# A nanobody against a cyclic nucleotide-binding domain

Our target was a cyclic nucleotide-binding domain-containing protein from an Acidobacteriota bacterium: MLTVLEKVEILQKVPLFRDVPTESLARIAAIAQEVALEPRKVLYKENAAADTMFVVLEGEISLVANGQERQKLGPHRVAGALALLASTPQPESAVALLPTVALEIDQQEFHDVMADDFNVTRGILRAVIRQMSAESQG

Our starting nanobody was this: EVQLQESGGGLVQAGGSLRLSCAASGSISKFYAVGWYRQAPGKQREVVAVIIGKNSIAYVDSVKGRFTISRDNAKNTVYLQMNSLKPEDTAVYYCNVAFDMPTGRDEWGKGTLVTVSS

In silico complex, binder last:
């Protein structure tokens, strides 16, 4: 089982949390639960409500829409974050391809952290804007 | 009902190659997932390679670059091409197919033994 400090070290490597100060990452770590996922496990289905997101620690997750793999996510990547932040339906299903260990973060708890610590909100916003700029160029 | 039969196992020297086949009694295009698993003596069964849906393919790190999973829908057969074999690849290899994503129901082959000698 990972300590809060170990979770913070992992979260620091995640692009979504790149601009979140270390103290504030501890608040995210406190609500993150370690989960183990067997191959073929469906984390969430496309068009489902965005209740959780998953930070990959080891293993591999496939994001699938209309039967087509759109992206593979390995360590330090996050499944479900944008839909969770926007409170919109998931655009893709997420499925574990290999034995996977992840940090599961509940939407309501994450929203509460964002509401209580603007440094989290600001850091997330900067990361999303950076991602949007990169995707519009490609 | 689907029945699976593996073949192609045997004894091979390290560095050699084998091609495993898994013949299915039904159309494999109906399955949510197809894959190969292996179990060494005294160890838990582990995933080797999977195809999920149409084109999601993954390999366990220990075989990546050396093994290739494929399927031939016309022959209802799933393959595992195993190159650059190592003694640690010695195991009974099982073919697995899974039906519809929500059910999790699956079928297993009887297994084929692969022994890699040094």
């Amino acid at each position: 089982m990972l300590t809060v400090l170990e979770k913070v070290e992992i979260l620091q490597k995640v692009p979504l949390f790149r601009d979140v100060p270390t103290e504030s990452l501890a608040r995210i770590a406190a609500i993150a639960q370690e989960v183990a996922l067997e191959p073929r496990k469906v984390l969430y289905k496309e068009n489902a409500a965005a209740d959780t997101m998953f930070v990959v620690l080891e293993g591999e997750i496939s994001l699938v829409a209309n039967g087509q793999e759109r992206q593979k996510l390995g360590p330090h990547r996050v499944a479900g974050a944008l839909a969770l932040l926007a409170s919109t339906p998931q655009p893709e299903s997420a499925v574990a391809l290999l034995p996977t260990v992840a940090l599961e973060i509940d939407q309501q708890e994450f929203h509460d952290v964002m509401a209580d610590d603007f440094n989290v909100t600001r850091g997330i916003l900067r990361a999303v804007i950076r991602q949007m700029s990169a995707e519009s160029q490609g | 009902e689907v029945q699976l039969q593996e073949s192609g196992g045997g004894l091979v020297q390290a560095g050699g190659s084998l091609r495993l086949s898994c013949a299915a009694s039904g159309s494999i295009s109906k399955f949510y997932a197809v894959g190969w698993y292996r179990q060494a003596p005294g160890k838990q069964r582990e995933v080797v390679a999977v195809i999920i849906g149409k084109n999601s393919i993954a390999y366990v790190d220990s075989v990546k670059g050396r093994f290739t999973i494929s399927r031939d829908n016309a022959k209802n057969t799933v393959y595992l091409q195993m190159n650059s074999l190592k003694p640690e690849d010695t195991a009974v290899y099982y073919c697995n197919v899974a039906f519809d994503m929500p059910t999790g129901r699956d079928e297993w082959g009887k297994g084929t033994l692969v022994t890699v000698s040094s």

Picture the site as a hydrophobic patch, target V42, V95, L97 and L98, between two polar regions. The nanobody's CDR2 lay by target G67, Q68 and E69, while its CDR3 met target R40. Numbering is sequential along each chain, and mutations always name binder residues.

All the structures and binding effects here came from prediction, not from laboratory measurement. Each mutant was compared with the best design so far, the parent sequence.

## CDR1 and CDR2 along the strands

We began with V50->F/S56->K. V50 grazed target L97, and S56 hydrogen-bonded to target S62 and E69. The pair was predicted to be very unfavorable for binding. No reliable pose emerged; perhaps lysine was too long for the serine's niche, or phenylalanine too bulky.

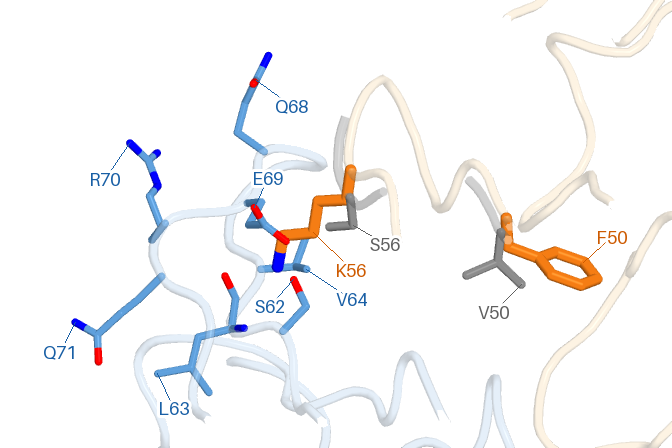
S56->K/V50->F overlaid on the parent's pose near target S62 and E69, with old side chains gray, new ones orange and target residues blue. These views use one predicted model apiece and draw its polar contacts as dashes; the text follows the consensus of the predictions, so the two can differ.

In Y32->F/K54->T, the tyrosine had brushed target R40, V42 and V95, and the lysine target G67 and Q68. Against the parent sequence, this mutant won on predicted affinity and replaced it. F32 packed against both valines, while T54 hydrogen-bonded to Q68 and the G67 backbone. A greasier ring and a short polar side chain each plausibly suited their neighbors.

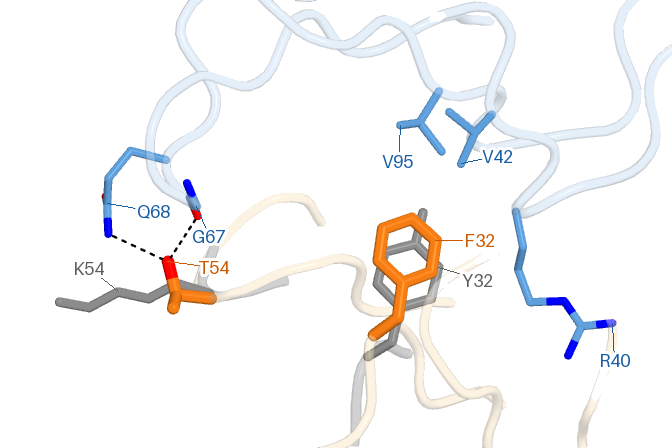
Y32->F/K54->T beside target V42, G67, Q68 and V95.

## The CDR2 turn and CDR3

Next came T54->S/N55->G/A98->L/M101->P. T54 held those new bonds, and N55 bonded to target Q68 and the E69 backbone. A98 skimmed target R40, while M101 touched target V42 and bonded to K45 through its backbone. Predicted binding deteriorated sharply, leaving no trustworthy pose. Glycine has no side chain to offer and proline no backbone NH, so either could have cost a hydrogen bond.

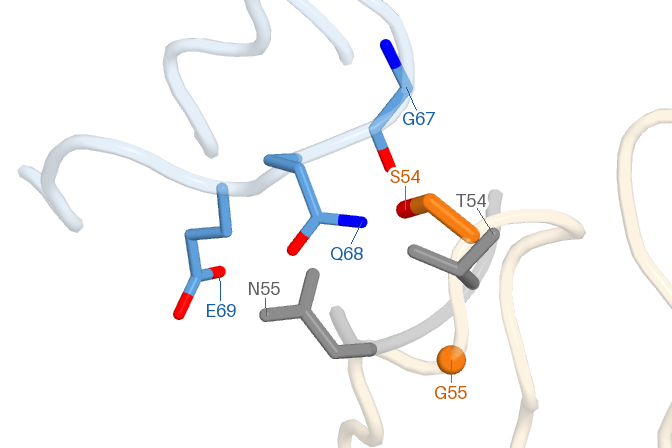
T54->S/N55->G overlaid on the parent's pose near target G67, Q68 and E69.

G53->K/S56->L changed a glycine just touching target G67 and the serine bonded to target S62 and E69. With these mutations, the modelled complex weakened greatly, and its arrangement became uncertain. Leucine could not have supplied the serine's hydroxyl bonds, which may be part of the reason.

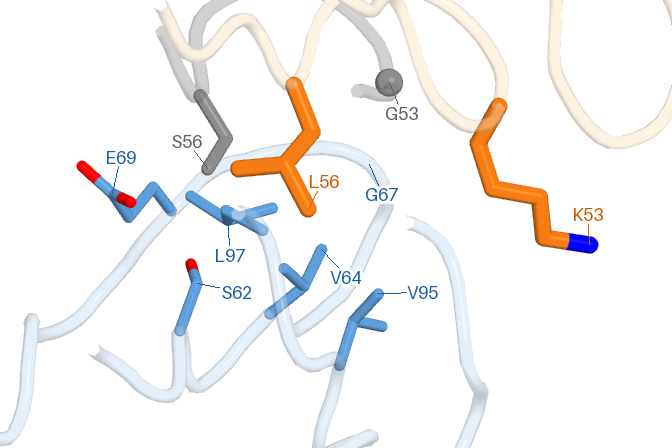
S56->L/G53->K near target S62, G67 and E69.

G53->L/D100->P altered the same glycine and an aspartate salt-bridged to target K45. This was computed to be strongly unfavorable for binding. Without a dependable pose, we could only suspect the lost charge, a stiffened CDR3 or a greasy residue in a polar turn.

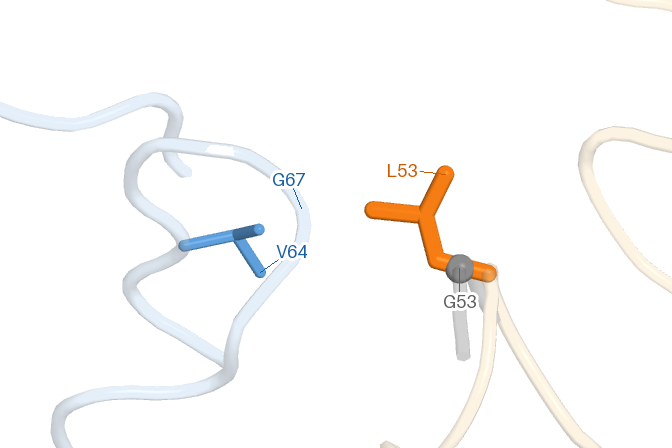
G53->L beside target V64 and G67.

Now consider N96->K/D100->Q/M101->R/D106->S. N96 and D106 held target R40 by a hydrogen bond and a salt bridge, while D100 and M101 engaged target K45. The mutant lost heavily to the parent sequence on predicted affinity and had no convincing placement. Removing two acids and adding two bases beside a positive surface probably created repulsion.

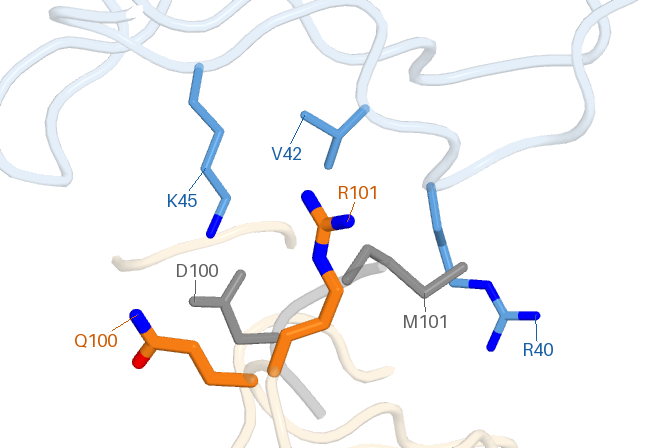
M101->R/D100->Q overlaid on the parent's pose near target R40, V42 and K45.

For Y59->K/D100->E, the starting points were a light touch on target L98 and the salt bridge to target K45. Modelled binding fell steeply, with no clear pose. Glutamate kept the charge, so either its extra length or the change at 59 may have mattered.

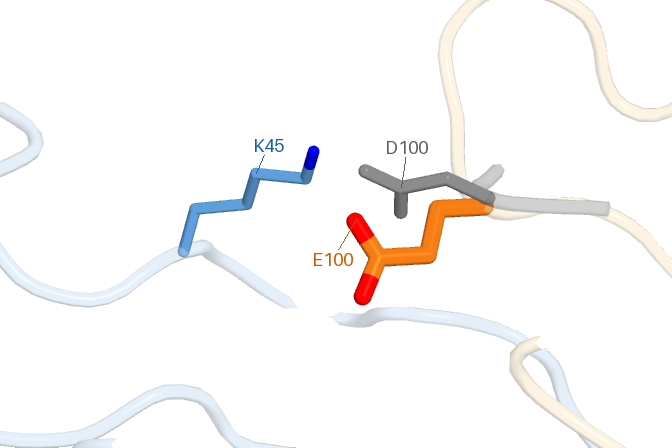
D100->E overlaid on the parent's pose beside target K45.

I57->F/M101->F replaced an isoleucine whose backbone bonded to target K72 and the methionine touching target V42 and K45. Owing to this pair, the predicted complex weakened. F57 kept its backbone bond, but F101 only leaned on K45, losing both the hydrogen bond and the V42 contact. A rigid ring perhaps fitted less well than flexible methionine.

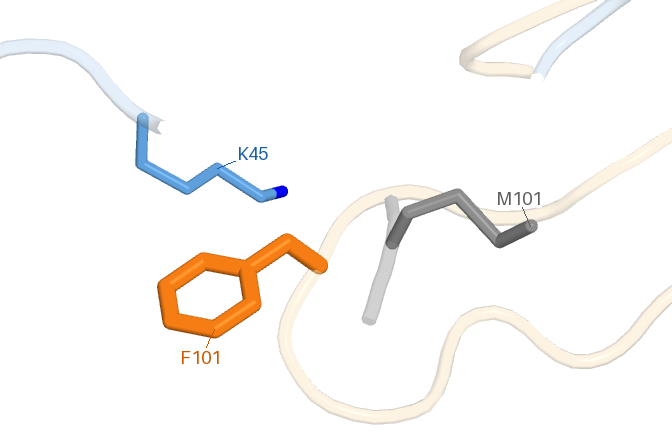
M101->F beside target K45, with the old binder overlaid on the new pose.

Then came N55->F/A98->I, at the asparagine bonded to target Q68 and E69 and the alanine near target R40. The prediction was highly unfavorable for binding, with no settled pose. Like glycine earlier, phenylalanine lacked the asparagine's amide, a possible shared cause.

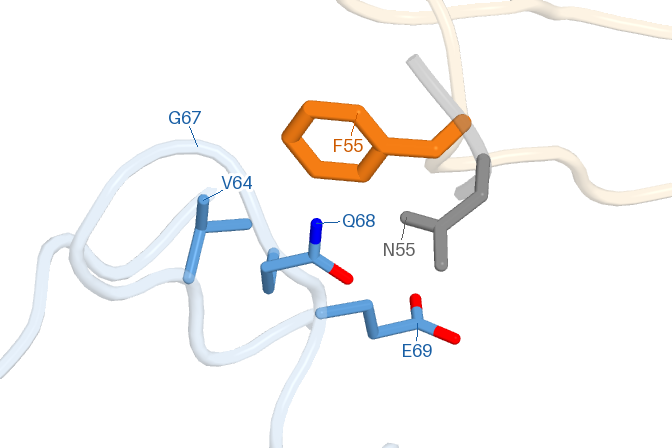
N55->F near target G67, Q68 and E69.

## The hydrophobic patch and its rim

In F32->Q/I52->R/N55->H/Y59->F, F32 had rested on target V42 and V95, and I52 on target V95 and L97. N55 had bonded to target Q68 and E69, and Y59 had grazed target L98. On computed affinity, the mutant fell far behind the parent sequence and could not be placed reliably. Polar groups at 32 and 52 likely suited the hydrophobic patch poorly.

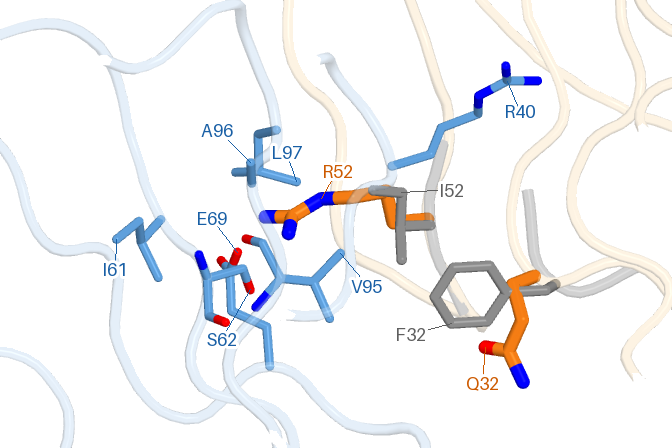
I52->R/F32->Q overlaid on the parent's pose near target R40, V95 and L97.

F32->T/S56->K revisited the ring on the target's valines and the serine bonded to target S62 and E69. Predicted binding deteriorated badly, and the pose was unresolved. Threonine offered less packing surface, and lysine at 56 again brought no rescue, despite the acid nearby.

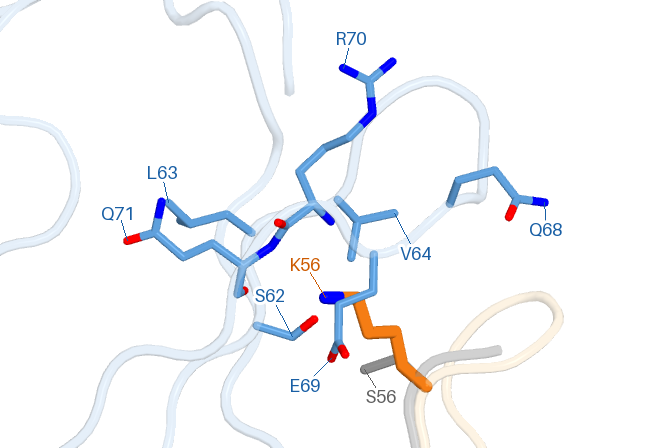
S56->K overlaid on the parent's pose near target S62 and E69.

I52->R/Y59->D changed the isoleucine on target V95 and L97 and the tyrosine beside target L98. The modelled complex became much weaker, without a credible pose. Both mutations put charges next to hydrophobic residues, where shedding water was probably costly.

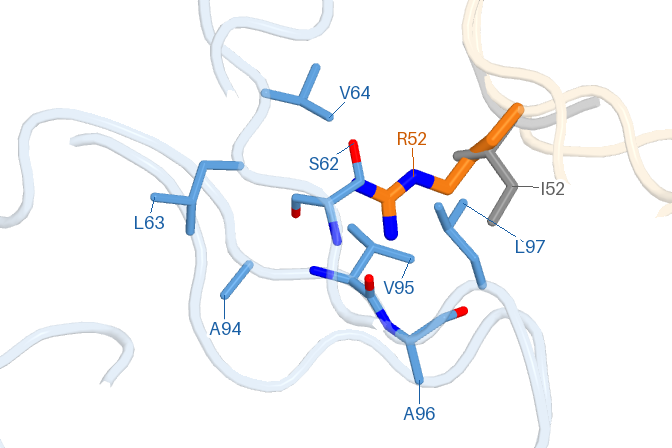
I52->R overlaid on the parent's pose near target V95 and L97.

Y59->K/M101->R took that same tyrosine and the methionine by target V42 and K45. It was predicted to be deeply unfavorable for binding, and no firm pose appeared. Arginine may have been repelled by target K45 and R40, though lysine at 59 was equally suspect.

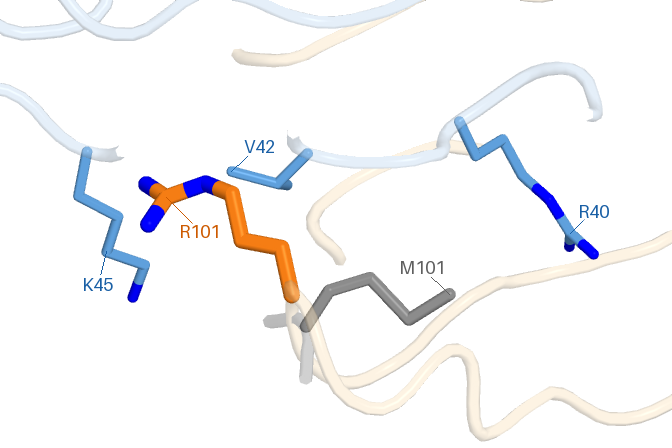
M101->R overlaid on the parent's pose near target R40, V42 and K45.

V34->I/I52->V paired a residue lacking any steady target contact with the isoleucine on target V95 and L97. This mutant beat the parent sequence on predicted affinity and was carried forward. V52 kept both hydrophobic partners and I34 still had none, so the contacts did not explain the gain.

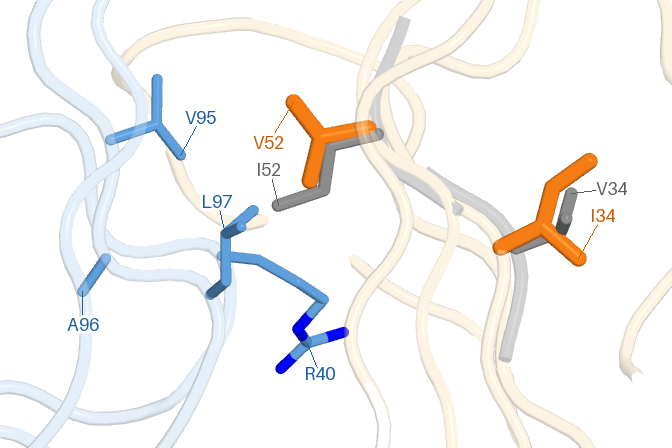
I52->V/V34->I near target R40, V95 and L97.

In G53->N/T54->S/A98->L/P102->I, G53 had brushed target G67 and T54 had bonded to its backbone. A98 had skimmed target R40, and P102 had no steady partner. Predicted binding improved, giving a new parent sequence.

The pose shifted. N53 hydrogen-bonded to target Q68 and the G67 and E69 backbones, and S54 to target E69. Binder L98 packed against target R40, and I102 against target K45. F32 gained target V64 and L97, while binder A33 and V50 lost contacts, and V47 traded target P99 for L98.

Notice that position 53 had room for a side chain after all; asparagine's amide perhaps suited the turn better than lysine or leucine. Notice too that T54->S and A98->L had appeared in a much poorer mutant, so context mattered, and no single mutation could take the credit.

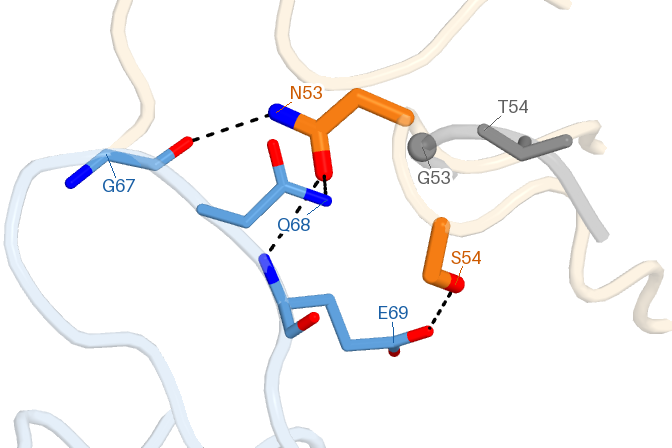
G53->N/T54->S beside target G67, Q68 and E69, with the old binder overlaid on the new pose.

## What this target wants

That mutant was the best overall, with a confidently modelled interface and far better predicted binding than the start: EVQLQESGGGLVQAGGSLRLSCAASGSISKFFAIGWYRQAPGKQREVVAVIVNSNSIAYVDSVKGRFTISRDNAKNTVYLQMNSLKPEDTAVYYCNVLFDMITGRDEWGKGTLVTVSS

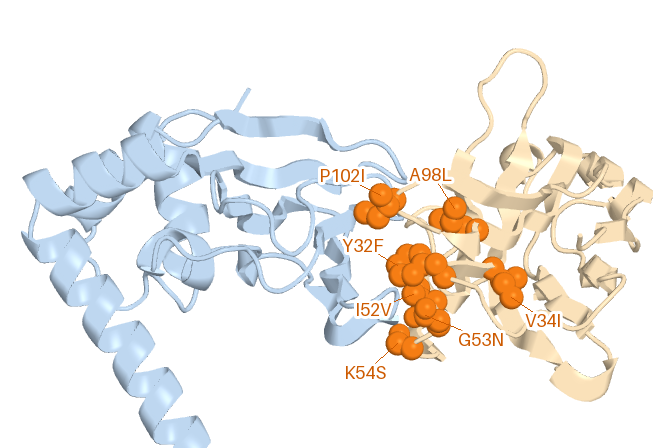
The final complex, with the target pale blue, the binder pale orange and side chains that differ from the start as orange spheres.

The predictions favored a hydrophobic center. In the final model, binder F32, V52 and M101 together covered target V64, V95 and L97, while binder V47 and A58 met target L98.

At target G67 to K72, they favored short hydrogen-bonding side chains: binder N53, S54 and S56, with N55 retained. Target R40 was best served by polar partners, binder Y37, N96 and the acidic D106, with aliphatic residues at binder 98 and 102 lying against target R40 and K45.

The predictions argued against polar or charged replacements at binder 32 and 52, bulk at 56, and positive charge in CDR3. Every mutant altering binder N55, Y59, D100 or M101 also fared worse. Since mutations always came in groups, these remain leanings rather than proven rules for single positions.